Mutations in an antibody Fv designed against an ArsR family regulator

The target is an ArsR family transcriptional regulator from the Rhizobium/Agrobacterium group.

Target sequence: MKSYTTHWSFDRLEASRVLGVLANPHRLLVLGLLIDEEWDVGRLAKKLKLSQSALSQHLRILRDAHLVSTRRDGQMVYYSSTSPEILHILELLNDDFMPVEERKAVAG

Starting Fv, with its heavy (H:) and light (L:) chains each numbered sequentially: VH: EVQLVESGGDLVKPGGSLKLSCAASRFRNSLYWMSWVRQTPDKRLEWVATISRTGGREYYPDSVKGRFTISRDNAKNTLYLQMSSLRSEDTAMYYCARLNLIGNPYWGQGTSVTVSS VL: DVVMTQTPLSLPVSLGDQASISCRSSQSRLFRLLINRPHWYLQKPGQSPKVLMYKVSILPSGVSDRFSGSGSGTDFTLKISRVEAEDLGVYFCSQDLLYPLTFGAGTKLELK

All structures and binding outcomes here are computed predictions, not measurements.

1. Against the target, H:R57→K + H:L101→H makes for a better predicted binder. In CDR-H2, the arginine packs against target residues D36 and E37 and hydrogen-bonds to S80. The lysine keeps that packing and a backbone-to-backbone bond with D36, adds packing on I35, and hydrogen-bonds to the target backbone at L34, I35 and S81. Its compact amine plausibly suits the carbonyl oxygens exposed where a target helix ends. In CDR-H3, the histidine grazes the target's H88 and E91, where leucine has no stable contact. The gain cannot be assigned to either mutation, and both enter the template, the best design so far.

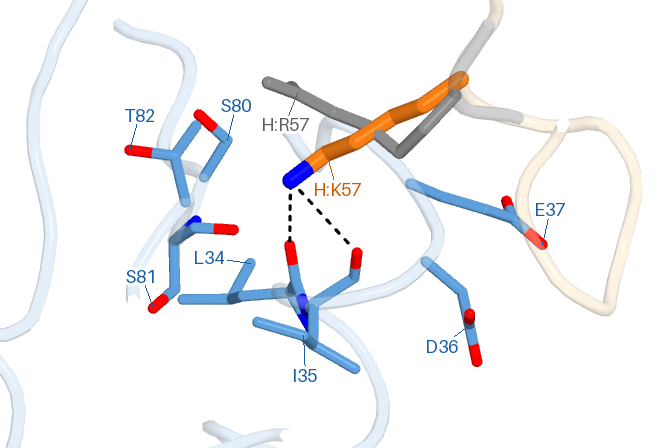
H:R57→K beside target L34 to E37 and S80 to T82, with the old side chain gray, the new one orange and target residues blue. Throughout, dashed lines are the polar contacts of just the one model drawn; some don't hold up in repeat predictions, and the text doesn't count them.

2. Modeling suggests that, upon L:L33→V + L:L34→N + L:L97→I, the binder gains affinity for the target. In CDR-L1, L:L33 lies against the target's E14, A15, V18 and E85, and L:L34 against P84, E85 and H88. The valine keeps only packing on E85, and the asparagine has no lasting contact. In CDR-L3, the isoleucine turns a glancing contact with P84 into packing. Meanwhile, L:F31 moves from P84 and E85 to H66, and L:R32 gains a salt bridge with E85. The benefit may come from a reseated CDR-L1, since the mutated residues lose contact overall. All three mutations are carried forward.

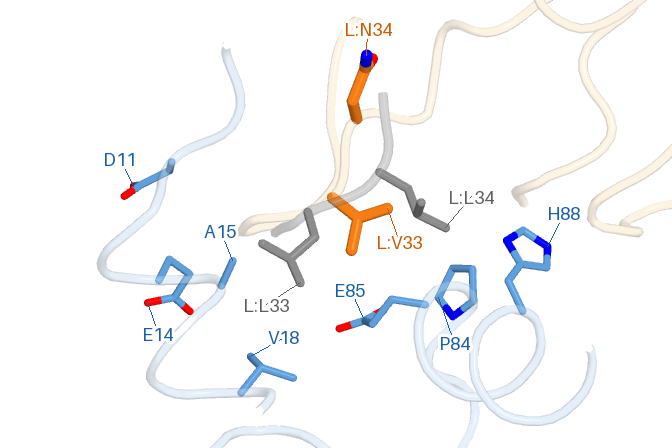
L:L33→V + L:L34→N with target E14, A15, V18, P84, E85 and H88.

3. H:T54→H counts as a heavy loss for predicted binding. The threonine, in CDR-H2, packs on the target's D36 and E37 and hydrogen-bonds to the D36 backbone and to E37. Histidine only brushes E37, and H:R53 and H:K57 lose their backbone bonds to D36. The ring is probably too bulky for this position and displaces the loop. New contacts elsewhere, including a salt bridge from H:R53 to E91, do not compensate, and the template is unchanged.

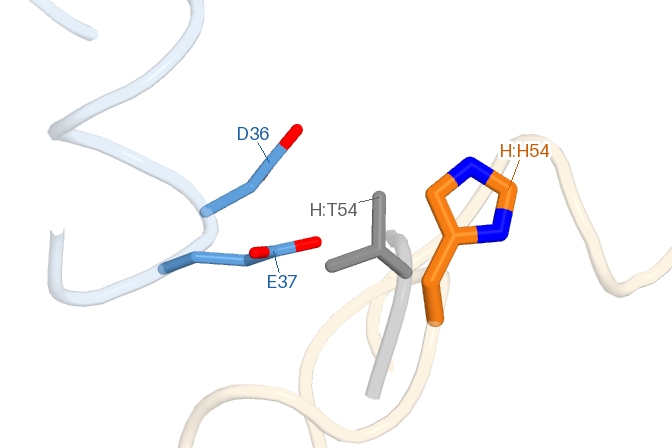
H:T54→H next to target D36 and E37.

4. With H:Y32→P + H:T54→W in place, the target is predicted to be engaged far worse than by the template. The candidate has no reliable bound pose, so its contacts cannot be read. Tryptophan may crowd D36 and E37, where the threonine fits, while proline could distort CDR-H1 at a position that only skims E91. Either could be responsible, and neither is kept.

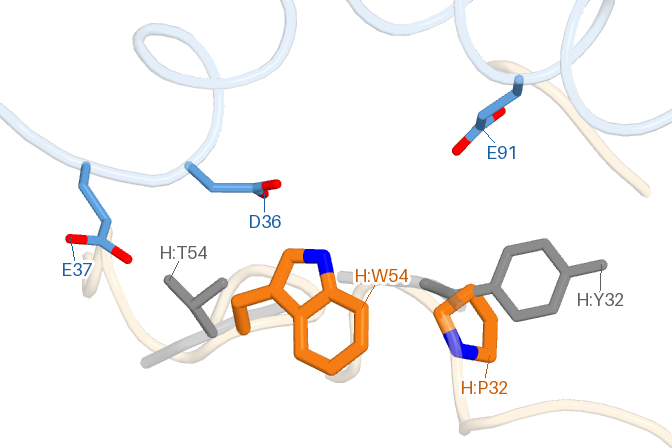
H:Y32→P + H:T54→W laid onto the template's pose, with target D36, E37 and E91.

5. H:Y59→G + L:R32→I makes for a much worse predicted binder. L:R32, in CDR-L1, forms salt bridges with E14 and E85 on separate target helices, packs on E14 and V18, and hydrogen-bonds to the A65 backbone, although it lies near the like-charged R17. Isoleucine retains only packing on E14. In CDR-H2, glycine gives up the tyrosine's faint contact with T82. The lost charge pairing is the likelier cause, though glycine could also loosen the heavy chain. The candidate is set aside.

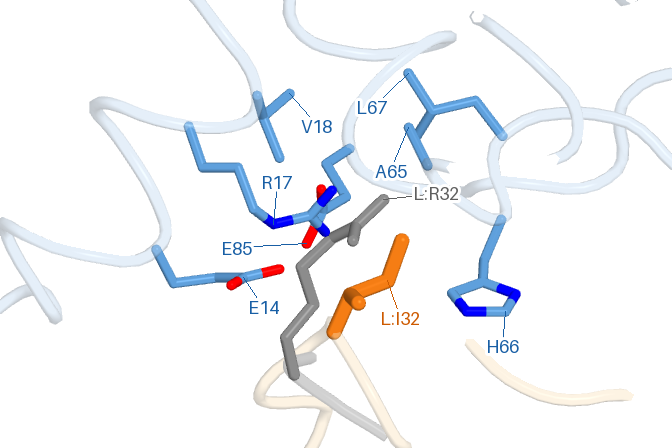
L:R32→I among target E14, R17, V18, A65 and E85.

6. Upon L:R32→N + L:V33→Q, the modeled binder loses much of its affinity. The glutamine packs on the target's E85 as the valine does, but the asparagine scarcely reaches E14 and makes neither salt bridge. Although neither arginine replacement is tested alone, this candidate and the previous one suggest that the position needs length and positive charge, and that polarity is not enough. The template stays.

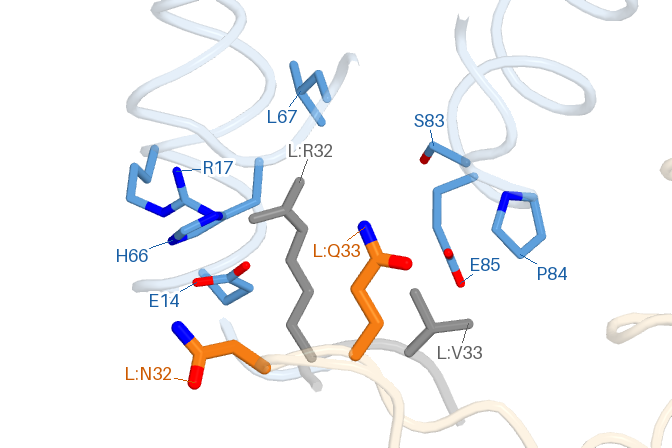
L:R32→N + L:V33→Q near target E14, R17 and E85.

7. H:I102→Q + L:V33→M amounts to a large loss for predicted binding. H:I102, in CDR-H3, rests on H88, E91 and L92 along one target helix and makes a backbone hydrogen bond to E91. Glutamine keeps only packing on E91, and H:R53 and H:T54 also lose contacts at D36 and E37. The methionine adds packing on P84 to that on E85, and L:I97 picks up H88. A polar amide probably suits the helix face less well than a branched hydrocarbon, but the methionine may share the blame. Both mutations are dropped.

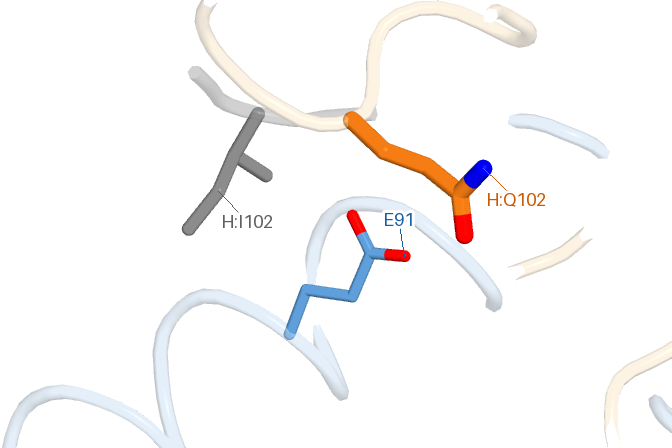
H:I102→Q at target E91, with the template laid onto the candidate's pose.

8. With H:L31→Y + H:T54→D in place, predicted engagement is far poorer than the template's. No dependable pose emerges. Aspartate would put a negative charge beside the target's D36 and E37, so repulsion is a reasonable inference. The tyrosine replaces a CDR-H1 leucine that only grazes N94, and its share in the result is unknown. Neither is retained.

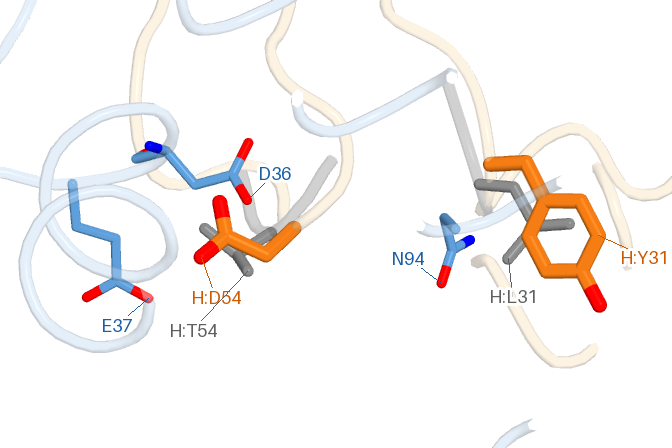
H:L31→Y + H:T54→D superposed on the template's pose, with target D36, E37 and N94.

9. Against the target, H:T54→N makes for an essentially unchanged binder in the prediction. Asparagine keeps the hydrogen bond to E37, while giving up the threonine's packing and its bond to the D36 backbone. Set against histidine, tryptophan and aspartate, this suggests that a small, neutral hydrogen-bonding side chain is sufficient here. The template keeps threonine.

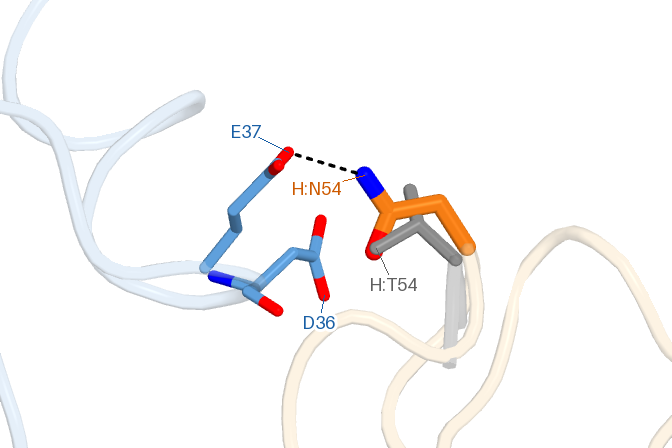
H:T54→N beside target D36 and E37.

10. Modeling suggests that, upon H:S52→T, the binder retains its affinity. Both residues pack on D36 from CDR-H2 and hydrogen-bond to its backbone, so the hydroxyl's role appears preserved and the extra methyl tolerated. H:K57 loses its packing on I35 and H:H101 a hydrogen bond to E91, at no evident cost. Serine remains in the template.

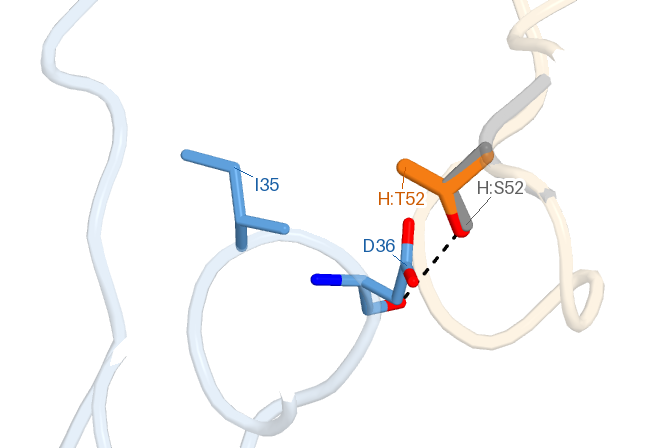
H:S52→T with target I35 and D36.

11. H:S52→A + L:R37→L ranks as a severe loss for predicted binding. Alanine still packs on the target's D36 but has no hydroxyl to bond with its backbone. In CDR-L1, leucine loses the arginine's light contact with H88. L:R32 gains packing on E85, and H:H101 again loses its bond to E91. Since threonine is tolerated at H:52, the missing hydroxyl is a plausible cause, but its effect cannot be separated from that of the leucine. The pair is discarded.

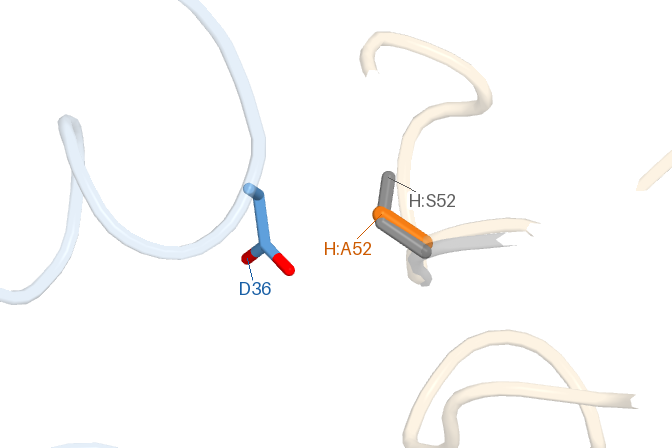
H:S52→A against target D36.

12. With H:Y59→R in place, the target is predicted to be engaged about as well as by the template. Like the tyrosine, the arginine merely brushes T82 in a target loop. The position seems too peripheral for the new charge to matter, and the tyrosine stays.

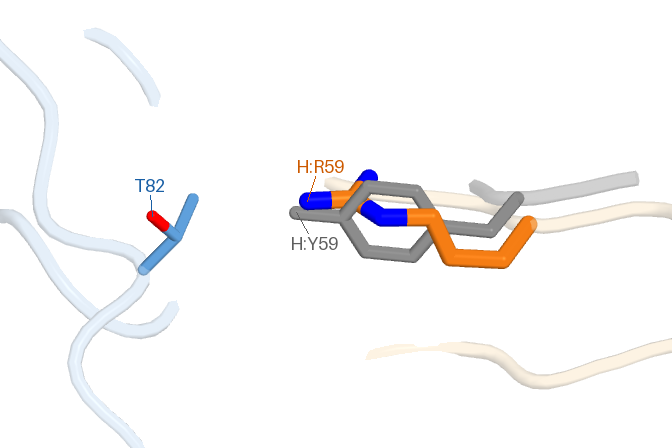
H:Y59→R near target T82.

13. L:R37→T makes for a worse predicted binder. The arginine only skims the target's H88, and threonine makes no stable contact. In addition, H:I102 stops packing on H88 and H:H101 loses its bond to E91, while H:R28 gains packing on V106. The arginine may help hold CDR-H3 against this helix, which would make it more useful than its own contact implies. The leucine in candidate 11 may therefore have carried a cost too. The template is unchanged.

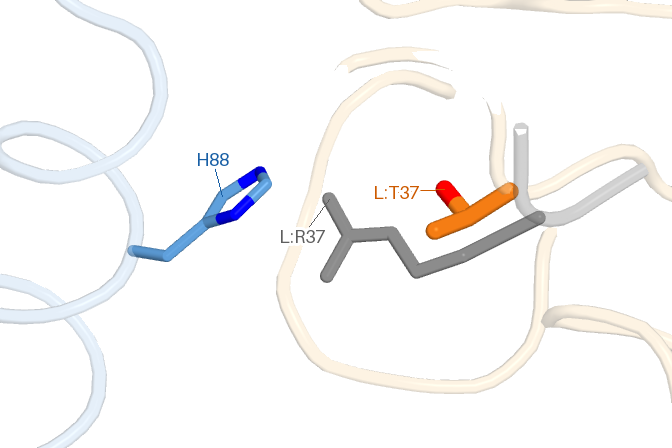
L:R37→T beside target H88.

14. Upon H:Y32→S, the modeled binder gains affinity. The CDR-H1 tyrosine barely reaches the target's E91, and serine has no steady contact, so direct interactions do not explain the gain. In CDR-H3, H:N100 acquires a backbone hydrogen bond to H88, while H:H101 loses its bond to E91. Removing the ring may let CDR-H3 settle differently on the helix. The serine joins the template.

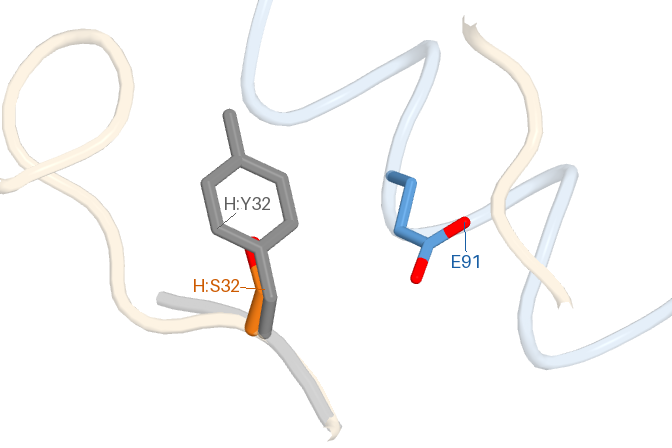
H:Y32→S near target E91.

15. H:T54→N, applied to the updated template, is neutral for predicted binding. Here the threonine packs on D36 and E37 and hydrogen-bonds to E37, and asparagine keeps only the hydrogen bond. The agreement with candidate 9 suggests that this packing is dispensable when the polar contact survives. Threonine is retained.

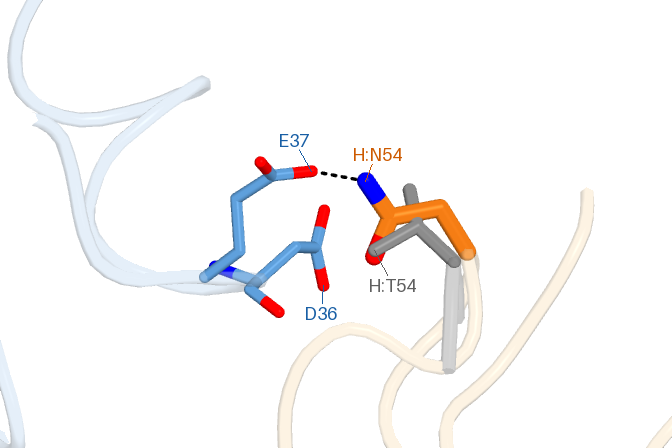
H:T54→N in the updated template, with target D36 and E37.

16. With L:R37→E in place, the target is predicted to be engaged less well than by the template. The arginine now hydrogen-bonds to the target's H88, whereas glutamate finds no stable partner. Neutral threonine also does worse, so losing the arginine's reach and hydrogen-bond donors may explain the result without any appeal to charge repulsion. The mutation is not kept.

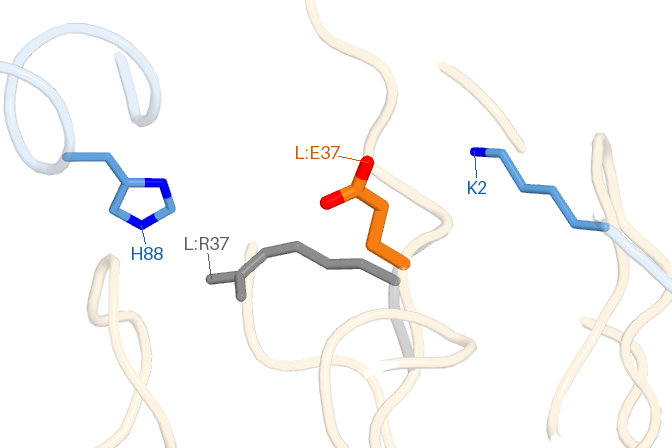
L:R37→E with target K2 and H88.

The best design overall is candidate 14, which is predicted to bind far better than the starting Fv and has a confidently modeled interface. It carries H:Y32→S + H:R57→K + H:L101→H + L:L33→V + L:L34→N + L:L97→I.

Final Fv: VH: EVQLVESGGDLVKPGGSLKLSCAASRFRNSLSWMSWVRQTPDKRLEWVATISRTGGKEYYPDSVKGRFTISRDNAKNTLYLQMSSLRSEDTAMYYCARLNHIGNPYWGQGTSVTVSS VL: DVVMTQTPLSLPVSLGDQASISCRSSQSRLFRVNINRPHWYLQKPGQSPKVLMYKVSILPSGVSDRFSGSGSGTDFTLKISRVEAEDLGVYFCSQDILYPLTFGAGTKLELK

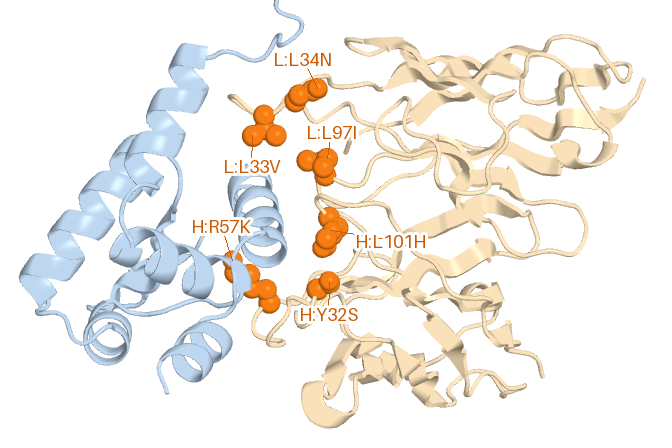
The whole final complex, with the target pale blue, the binder pale orange and the side chains that differ from the start shown as orange spheres.

The predictions favor a binder that holds three parts of this target. At the acidic D36 and E37, they favor a hydroxyl at H:52, a small neutral polar residue (threonine or asparagine) at H:54, and lysine at H:57 bonding to the target backbone. H:W33 and H:R53 also bind D36, although neither is varied. Along the helix from P84 to L92, they favor a hydrophobic residue at H:102 and arginine at L:37, with H:N100, H:H101 and L:I97 in support, and serine over tyrosine at the nearby H:32. Between E14 and E85, they favor a long, positive side chain at L:32, alongside the smaller L:V33 and L:N34.

The clearest things to avoid, each predicted to weaken binding on its own, are histidine at H:54 and threonine or glutamate at L:37. Evidence from combined mutations also argues against tryptophan or aspartate at H:54, alanine at H:52, glutamine at H:102 and an uncharged residue at L:32.